Target, a PTS sugar transporter subunit IIB from an unclassified Spiroplasma: MERKILLACSAGMSTSMVVNKMEKLAQQRNEKCEILALPASDAMDRLNEGWEIILLGPQVRFLETQFKQAAQKQGLDLPIAIIPFQDYAVADADKIFKLVEKTLVNFKK

Starting antibody Fv: VH: QVQLVESGGGVVQPGGSLRLSCAASGFTFSTSDMHWVRQVPGKGLEWVAIITGEEDDTYYADSVQGRFTISRDNSKKTLFLRMNSLRAEDTAVYYCAKELKSWPALGYWGQGTLVTVSS VL: DIQMTQSPSTLSASVGDRVTITCRASQGVSNFLAWYQQKPGKAPKLLIYKASTLQSGVPSRFSGSGSGTEFTLTITSLQPEDFATYYCQQLLFRFTFGQGTKVEIK

The two are predicted to dock like this:
Amino acid sequence: MERKILLACSAGMSTSMVVNKMEKLAQQRNEKCEILALPASDAMDRLNEGWEIILLGPQVRFLETQFKQAAQKQGLDLPIAIIPFQDYAVADADKIFKLVEKTLVNFKK
Amino acid sequence: QVQLVESGGGVVQPGGSLRLSCAASGFTFSTSDMHWVRQVPGKGLEWVAIITGEEDDTYYADSVQGRFTISRDNSKKTLFLRMNSLRAEDTAVYYCAKELKSWPALGYWGQGTLVTVSS
Amino acid sequence: DIQMTQSPSTLSASVGDRVTITCRASQGVSNFLAWYQQKPGKAPKLLIYKASTLQSGVPSRFSGSGSGTEFTLTITSLQPEDFATYYCQQLLFRFTFGQGTKVEIK
């Protein structure tokens, strides 16, 4: 399974931990995963780079509509999901990947 | 005119339970992120819990995790806090608060309801 | 949790004074910081969000500055109605408040 994920965040240590744990879990599962974490404003400027899904950290959850609108303006069919507070706080990579899969399945319909 | 009115406070013994309510009006309740904040009389503010709109995602302060449950009923425009296993240190005025539409700051507050935990 | 430390804890001032309150975060919170005013027996009132944006209806004598770990609330000409307790709150993680700063009449 190959995933290309953009994580929009407020930045800081928690974001680095999330990315590190997701990459480590993907490696343990022998799955290819490209994850880039950016501050939300930077992420907004880089939507058209072939991302499969955008994840929003819970601190920037209020930007979901803006991300959807920006993707639509560029003609991008781009799934967007907000990581739950607890999953982000403890960097629960398994639950975050389950959120990714759930979101991708729902988006295709 | 955002209005938040807390109720359900009272006196309860240690180990007891209580459910607080917050009646909301003047805004779209179902999409609003809502908080509980408490204050021991004469002391500072302590954040307790959040419930998001849309997804009903919840998060708690460490001091109440596992004992308190935040919930909402969108059809009744009501926020709840169910408090179990109450302790003396839970004695406080409990405020219901609403985030601003576009930023997670608490723009609107109720007047609070007092919970007293004593034997 | 992100610890928020305000200073001073208590401040005595006269009407017309310039008042400065600081709030220090134990780790960076970017601009996810708010300031609240609370008078005895009343609910808190939002003054400033995004570290420096005035909430609607808040007088222009209030201003906020800072980012990251150090933040300042300034009242440029203290009025009688400004004697109150002020709280900072970080909005990044578990929404913790500072311990408060009481501004008292001299």

Residues are numbered sequentially along each chain, not by an antibody scheme. The site centres on target R61, F62 and F85. Heavy D33 and E99 form salt bridges with R61, while heavy W103 and P104 rest against F62. Heavy I50, heavy Y59 and light F95 surround F85, and the light chain also reaches target S10, Q59 and A89.

All structures here are modelled, and every effect on binding is a computed judgement of the interface rather than a measurement. Each variant is compared with the baseline, the best design up to that point.

Heavy D57M with light L92F is predicted to weaken binding. Heavy D57 lies against target P84 and hydrogen-bonds to the F85 backbone, while light L92 touches target Q59. Methionine's side chain is a poor substitute in such a bond, which may matter, but the variant has no reliable pose to inspect. The starting design remains the baseline.

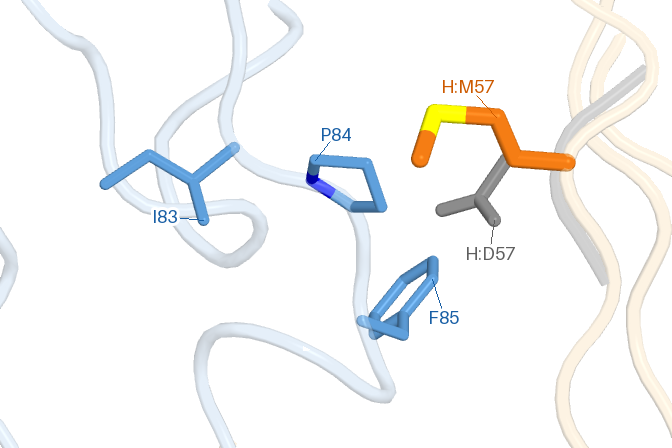
Heavy D57M overlaid on the baseline pose near target I83, P84 and F85, with the old side chain gray, the new one orange and the target blue. Dashes in these pictures mark polar contacts in a single prediction; the discussion ignores those that don't recur across predictions.

Heavy S102F with light F93L is expected to enhance affinity. Heavy 102 only grazes target F62 both before and after. At light 93, phenylalanine contacts target A89, whereas leucine settles against F85. The smaller side chain may fit this nonpolar patch more easily, though neither substitution is tested alone. Both enter the baseline.

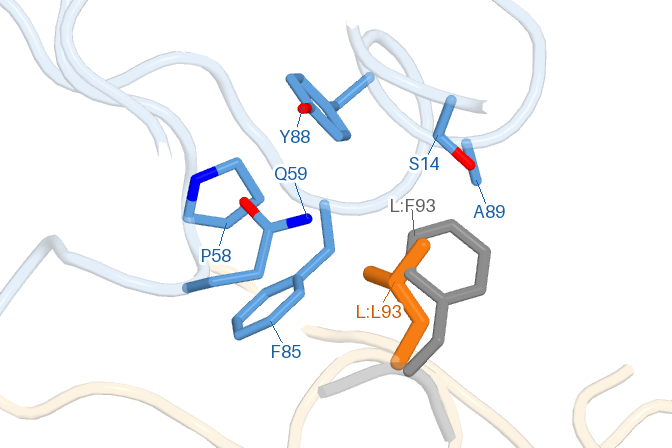
Light F93L among target Q59, F85, Y88 and A89.

With heavy I50M and heavy F102H, predicted binding is sharply reduced. No dependable pose emerges, and the pair is dropped. Branched heavy I50 sits against target F85, where flexible methionine may fit less snugly, while histidine makes the fringe near target F62 more polar.

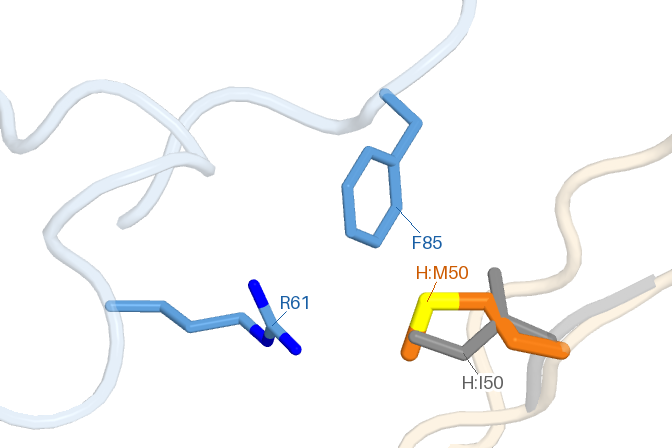
Heavy I50M overlaid on the baseline pose beside target R61 and F85.

Light F32Y with light L92W is predicted to strengthen binding. Light 32 keeps its contact with target S10, trades F62 for Q59, and gains a hydrogen bond to the Q59 backbone. Light W92 extends leucine's contact with Q59 to include S10, and its own backbone hydrogen-bonds to Q59. These polar target loops appear to suit broad rings backed by hydrogen bonds. The pair is carried forward.

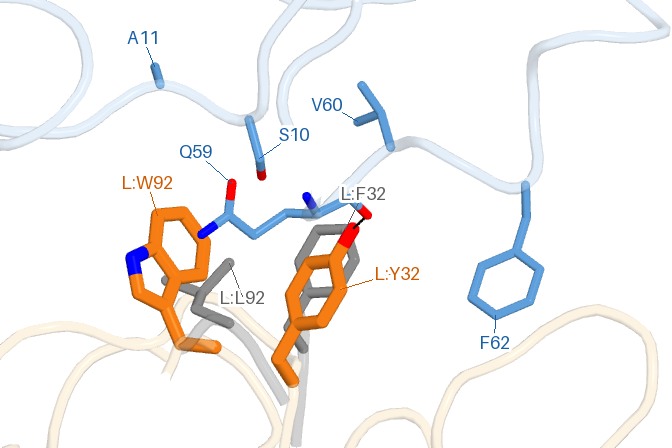
Light L92W and F32Y beside target S10, Q59, V60 and F62.

For heavy E55Y with light R94D, predicted binding is improved. Heavy E55 places a negative charge close to target E64. Tyrosine replaces that likely repulsion with a hydrogen bond and lies against both E64 and I82. Light R94 only brushes target Q86, and aspartate makes no lasting contact. The tyrosine is the more plausible source of the gain, but it is not isolated, and both join the baseline.

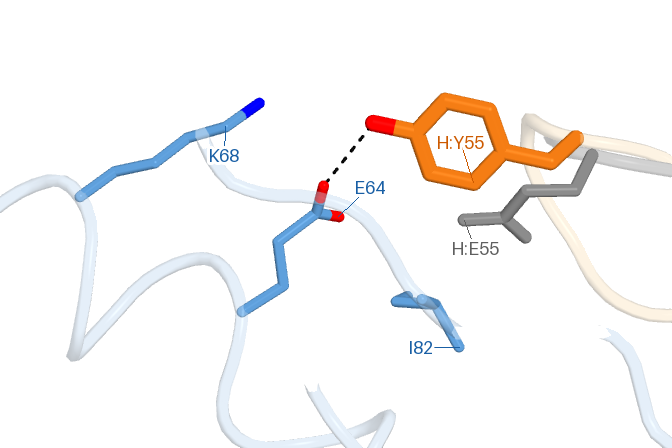
Heavy E55Y near target E64, K68 and I82.

Heavy P104E with light F95K is expected to reduce affinity greatly. The original residues cover target F62 and F85, respectively. Putting charges against those rings probably costs both nonpolar packing and hydration. The model cannot place this variant with confidence, and it is set aside.

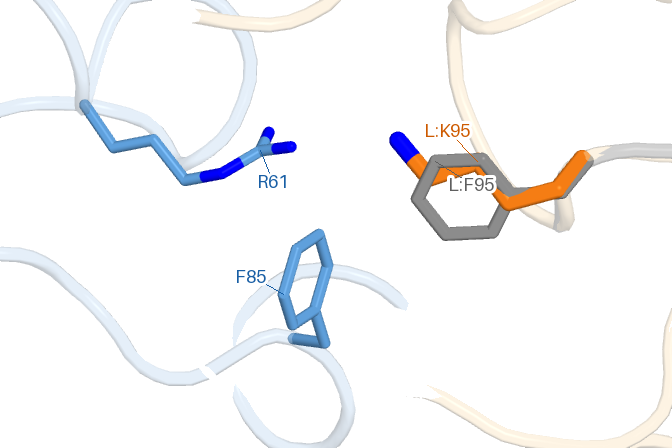
Light F95K overlaid on the baseline pose near target R61 and F85.

Heavy Y59Q with light F95Y is predicted to weaken binding markedly. Glutamine retains the contact with target F85 but loses Q86. Light Y95 leaves F85 and hydrogen-bonds to target R61, and the antibody shifts position. The new bond apparently does not repay the lost aromatic packing, so the baseline stands.

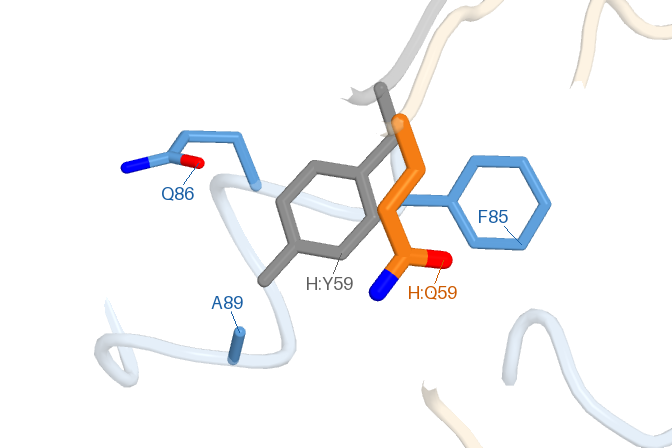
Heavy Y59Q beside target F85, Q86 and A89.

Combining heavy P104E with light Y32Q leaves predicted binding much reduced. In the current baseline, light Y32 hydrogen-bonds to target S10 as well as the Q59 backbone, and packs against both residues. Glutamine can form hydrogen bonds but lacks the ring, while glutamate again replaces the proline on target F62. The pose is uncertain, and neither is kept.

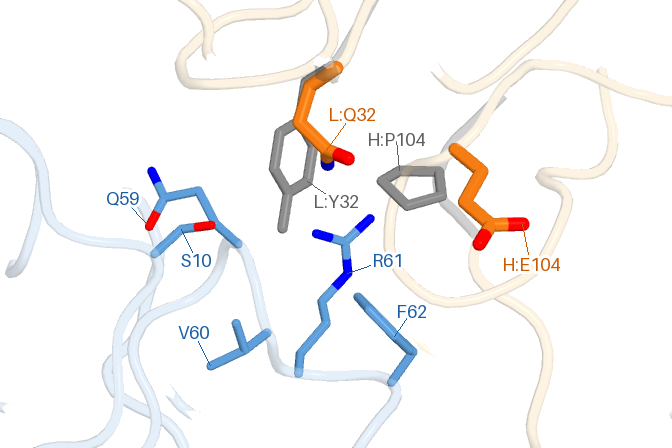
Light Y32Q and heavy P104E overlaid on the baseline pose near target S10, Q59, R61 and F62.

Light Y32N with light F95K is expected to cause a large drop in affinity. Asparagine is probably too short to reproduce tyrosine's hold on target S10 and Q59, and lysine removes a ring from target F85. Without a trustworthy pose, the two effects cannot be separated, and both substitutions are discarded.

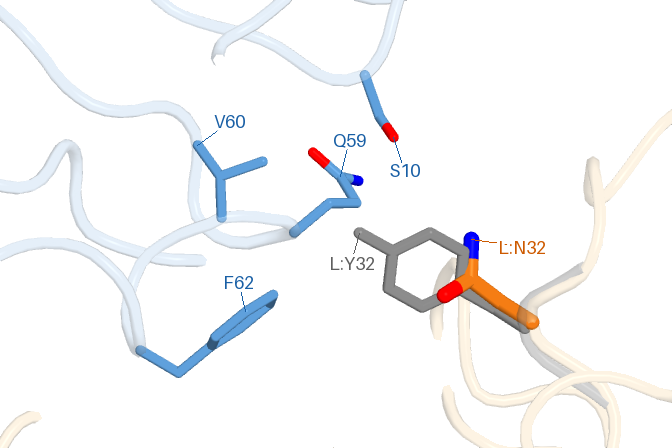
Light Y32N overlaid on the baseline pose near target S10, Q59 and F62.

With heavy T58R and light V29I, predicted binding is essentially unchanged. Neither position holds a steady target contact before or after, which probably explains why even a new charge matters little. The baseline is retained.

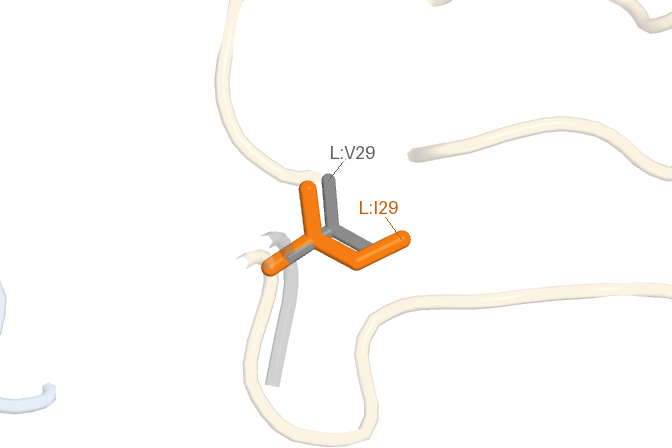
Light V29I, with no target residue close enough to be drawn.

Heavy I50W with heavy Y55V is predicted to weaken binding severely. Tryptophan may crowd the space beside target F85. Valine cannot make tyrosine's hydrogen bond to target E64 and has less reach toward I82. The variant yields no convincing pose and is not adopted.

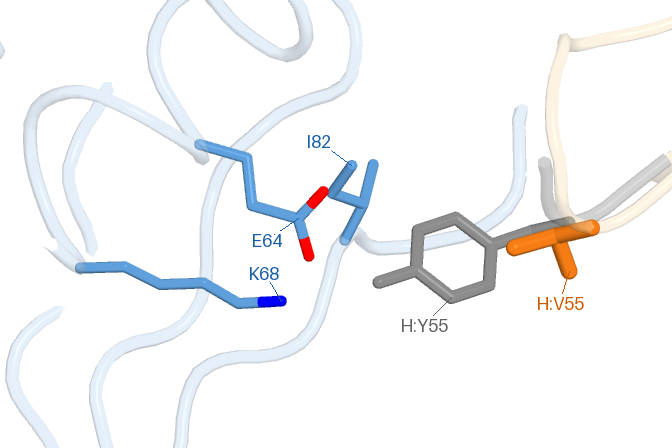
Heavy Y55V overlaid on the baseline pose near target E64, K68 and I82.

For heavy F102Y with light L93T, predicted binding is greatly reduced. Heavy F102 only skims target F62, while light L93 rests on target A89 in this baseline. Shorter, more polar threonine may cover that patch poorly. These modest contacts do not fully explain the size of the loss, and no reliable pose is available. Both are left behind.

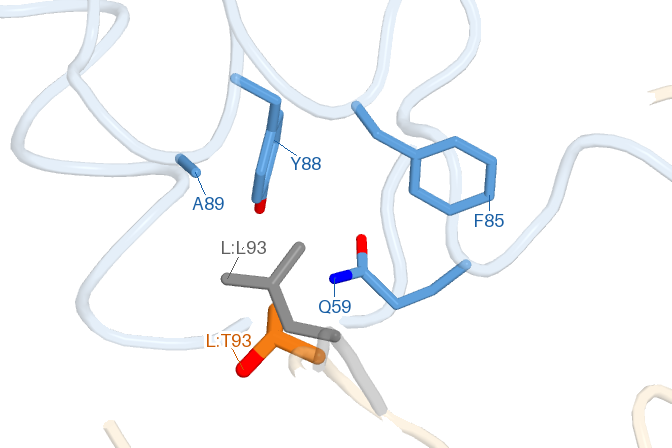
Light L93T overlaid on the baseline pose near target Q59, F85, Y88 and A89.

Heavy T52F with heavy W103A is expected to lower affinity substantially. Heavy T52 touches target F85 in the baseline, and a ring there may be too bulky. Alanine removes nearly all of the side chain that heavy W103 lays on target F62. The placement becomes uncertain, and the baseline holds.

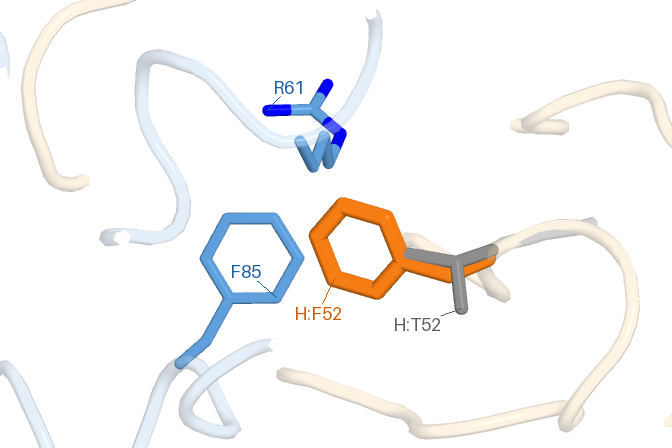
Heavy T52F overlaid on the baseline pose beside target R61 and F85.

Light Y32I with light W92Y is predicted to weaken binding considerably. Both new residues still touch target Q59, and light Y92 hydrogen-bonds to it. However, both lose target S10, isoleucine gives up the hydrogen bonds at light 32, and the pose moves. Holding Q59 alone seems insufficient, and the pair is rejected.

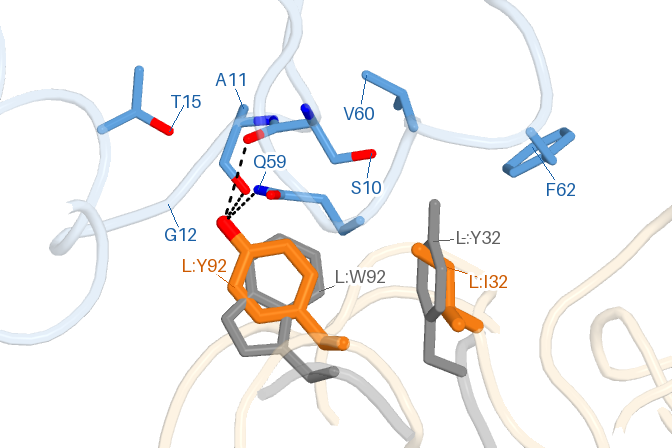
Light W92Y and Y32I near target S10, Q59, V60 and F62.

Heavy F102D with light W92V leaves predicted binding steeply reduced. Aspartate puts a charge near target F62, and valine is probably too small to span target S10 and Q59 as tryptophan does. The model finds no firm pose, so nothing carries forward.

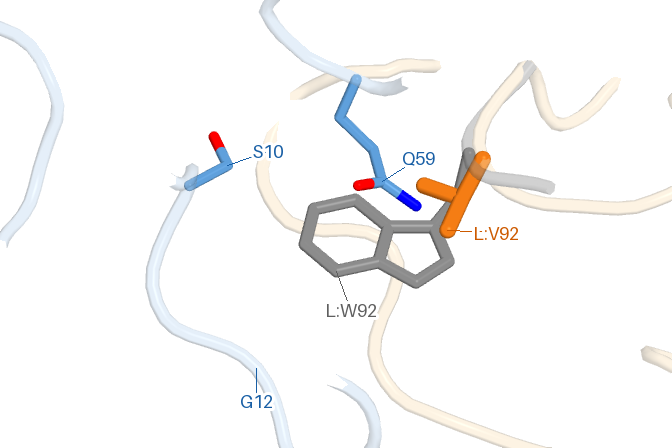
Light W92V overlaid on the baseline pose near target S10, G12 and Q59.

Light Y32H with light L93A is expected to reduce affinity heavily. Histidine keeps a ring but may not reach tyrosine's partners, target S10 and Q59. Alanine offers little surface to target A89. The pose is unresolved, and the baseline stays.

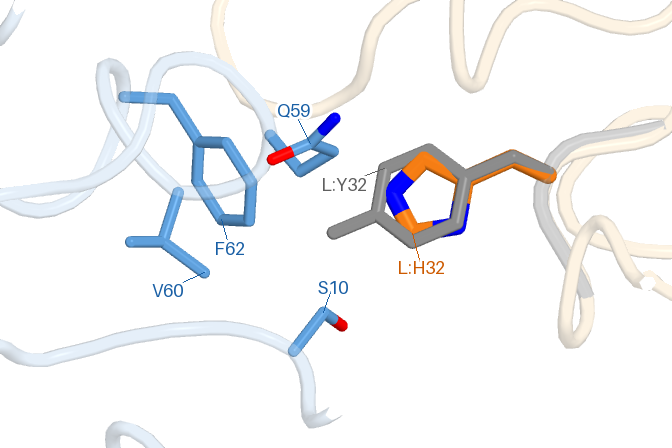
Light Y32H overlaid on the baseline pose near target S10, Q59 and F62.

With heavy Y59P and light Y32F, predicted binding is strongly reduced. Proline removes the ring lying on target F85 and Q86 and may distort the heavy backbone. Phenylalanine lacks the hydroxyl that can bond to target S10 and Q59. No credible pose results, and the pair is dropped. Since the starting design accommodates light F32, the proline may be the greater disruption.

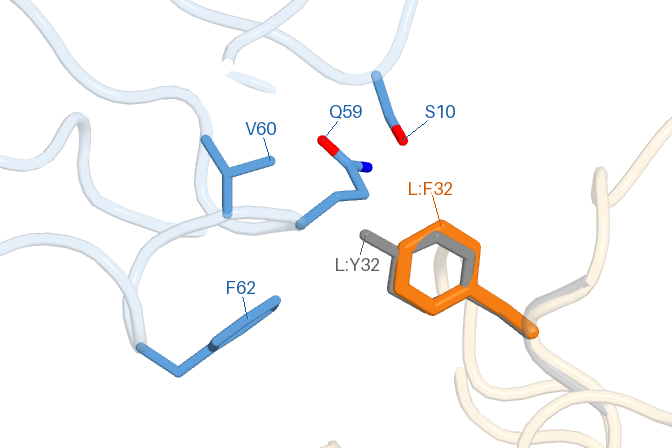
Light Y32F overlaid on the baseline pose near target S10, Q59 and F62.

Heavy D57I with heavy Y59Q is predicted to weaken binding by a wide margin. The antibody adopts a different pose, with heavy I57 on target A40, V60 and F62, heavy Q59 on F62, and heavy P104 on R61. The substituted positions lose their contacts with target P84, F85 and Q86, suggesting that the original residues help anchor the heavy chain there. Neither substitution is retained.

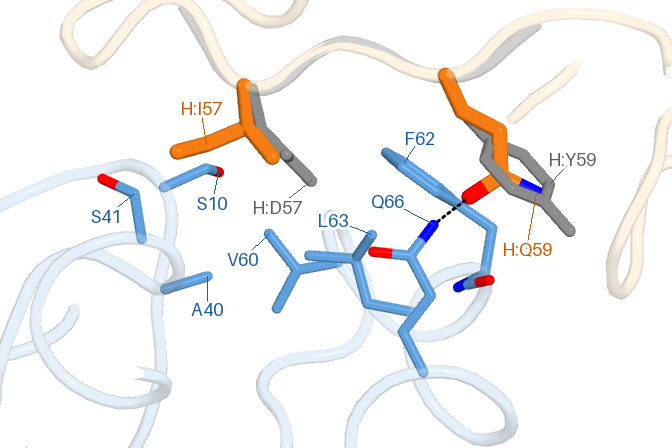
Heavy D57I and Y59Q, with the old binder overlaid on the new pose, near target A40, V60 and F62.

The best design overall carries heavy E55Y and S102F with light F32Y, L92W, F93L and R94D. Its modelled interface is confident, and it is predicted to bind far more strongly than the starting antibody.

Final sequence: VH: QVQLVESGGGVVQPGGSLRLSCAASGFTFSTSDMHWVRQVPGKGLEWVAIITGEYDDTYYADSVQGRFTISRDNSKKTLFLRMNSLRAEDTAVYYCAKELKFWPALGYWGQGTLVTVSS VL: DIQMTQSPSTLSASVGDRVTITCRASQGVSNYLAWYQQKPGKAPKLLIYKASTLQSGVPSRFSGSGSGTEFTLTITSLQPEDFATYYCQQLWLDFTFGQGTKVEIK

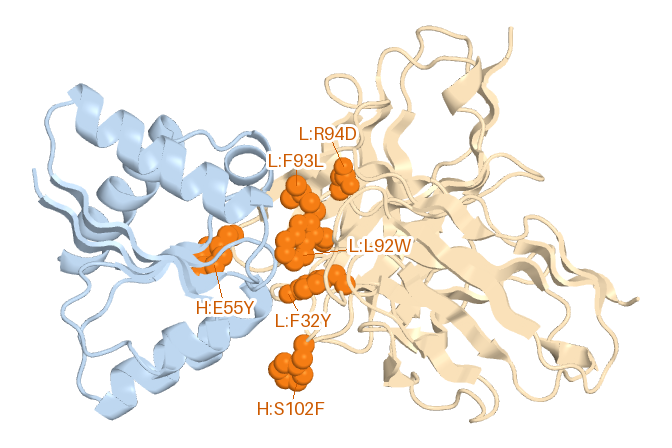
The final complex, with the target pale blue, the antibody pale orange and side chains that differ from the start shown as orange spheres.

The predictions favor close, largely nonpolar packing around the target's two interface phenylalanines. Heavy W103 and P104 cover F62, while heavy I50, T52 and Y59 and light F95 enclose F85. Heavy D57 adds a hydrogen bond to the F85 backbone, and light L93 supplies a medium-sized aliphatic side chain near target A89. Acidic heavy D33 and E99 pair with target R61 in both the starting and final models, though neither is varied.

At the polar edges, the predictions favor large aromatics that also make hydrogen bonds: light Y32 and W92 across target S10 and Q59, and heavy Y55 against target E64 and I82. They disfavor charges against F62 or F85, extra bulk at heavy 50 or 52, nonpolar replacements for heavy D57, and smaller side chains in place of the contacting rings at heavy 55, 59 and 103 or light 32, 92 and 95. An acid facing target E64 also appears best avoided, although heavy E54 remains near it, untested. Because every variant pairs two substitutions, each preference at a single position remains an inference.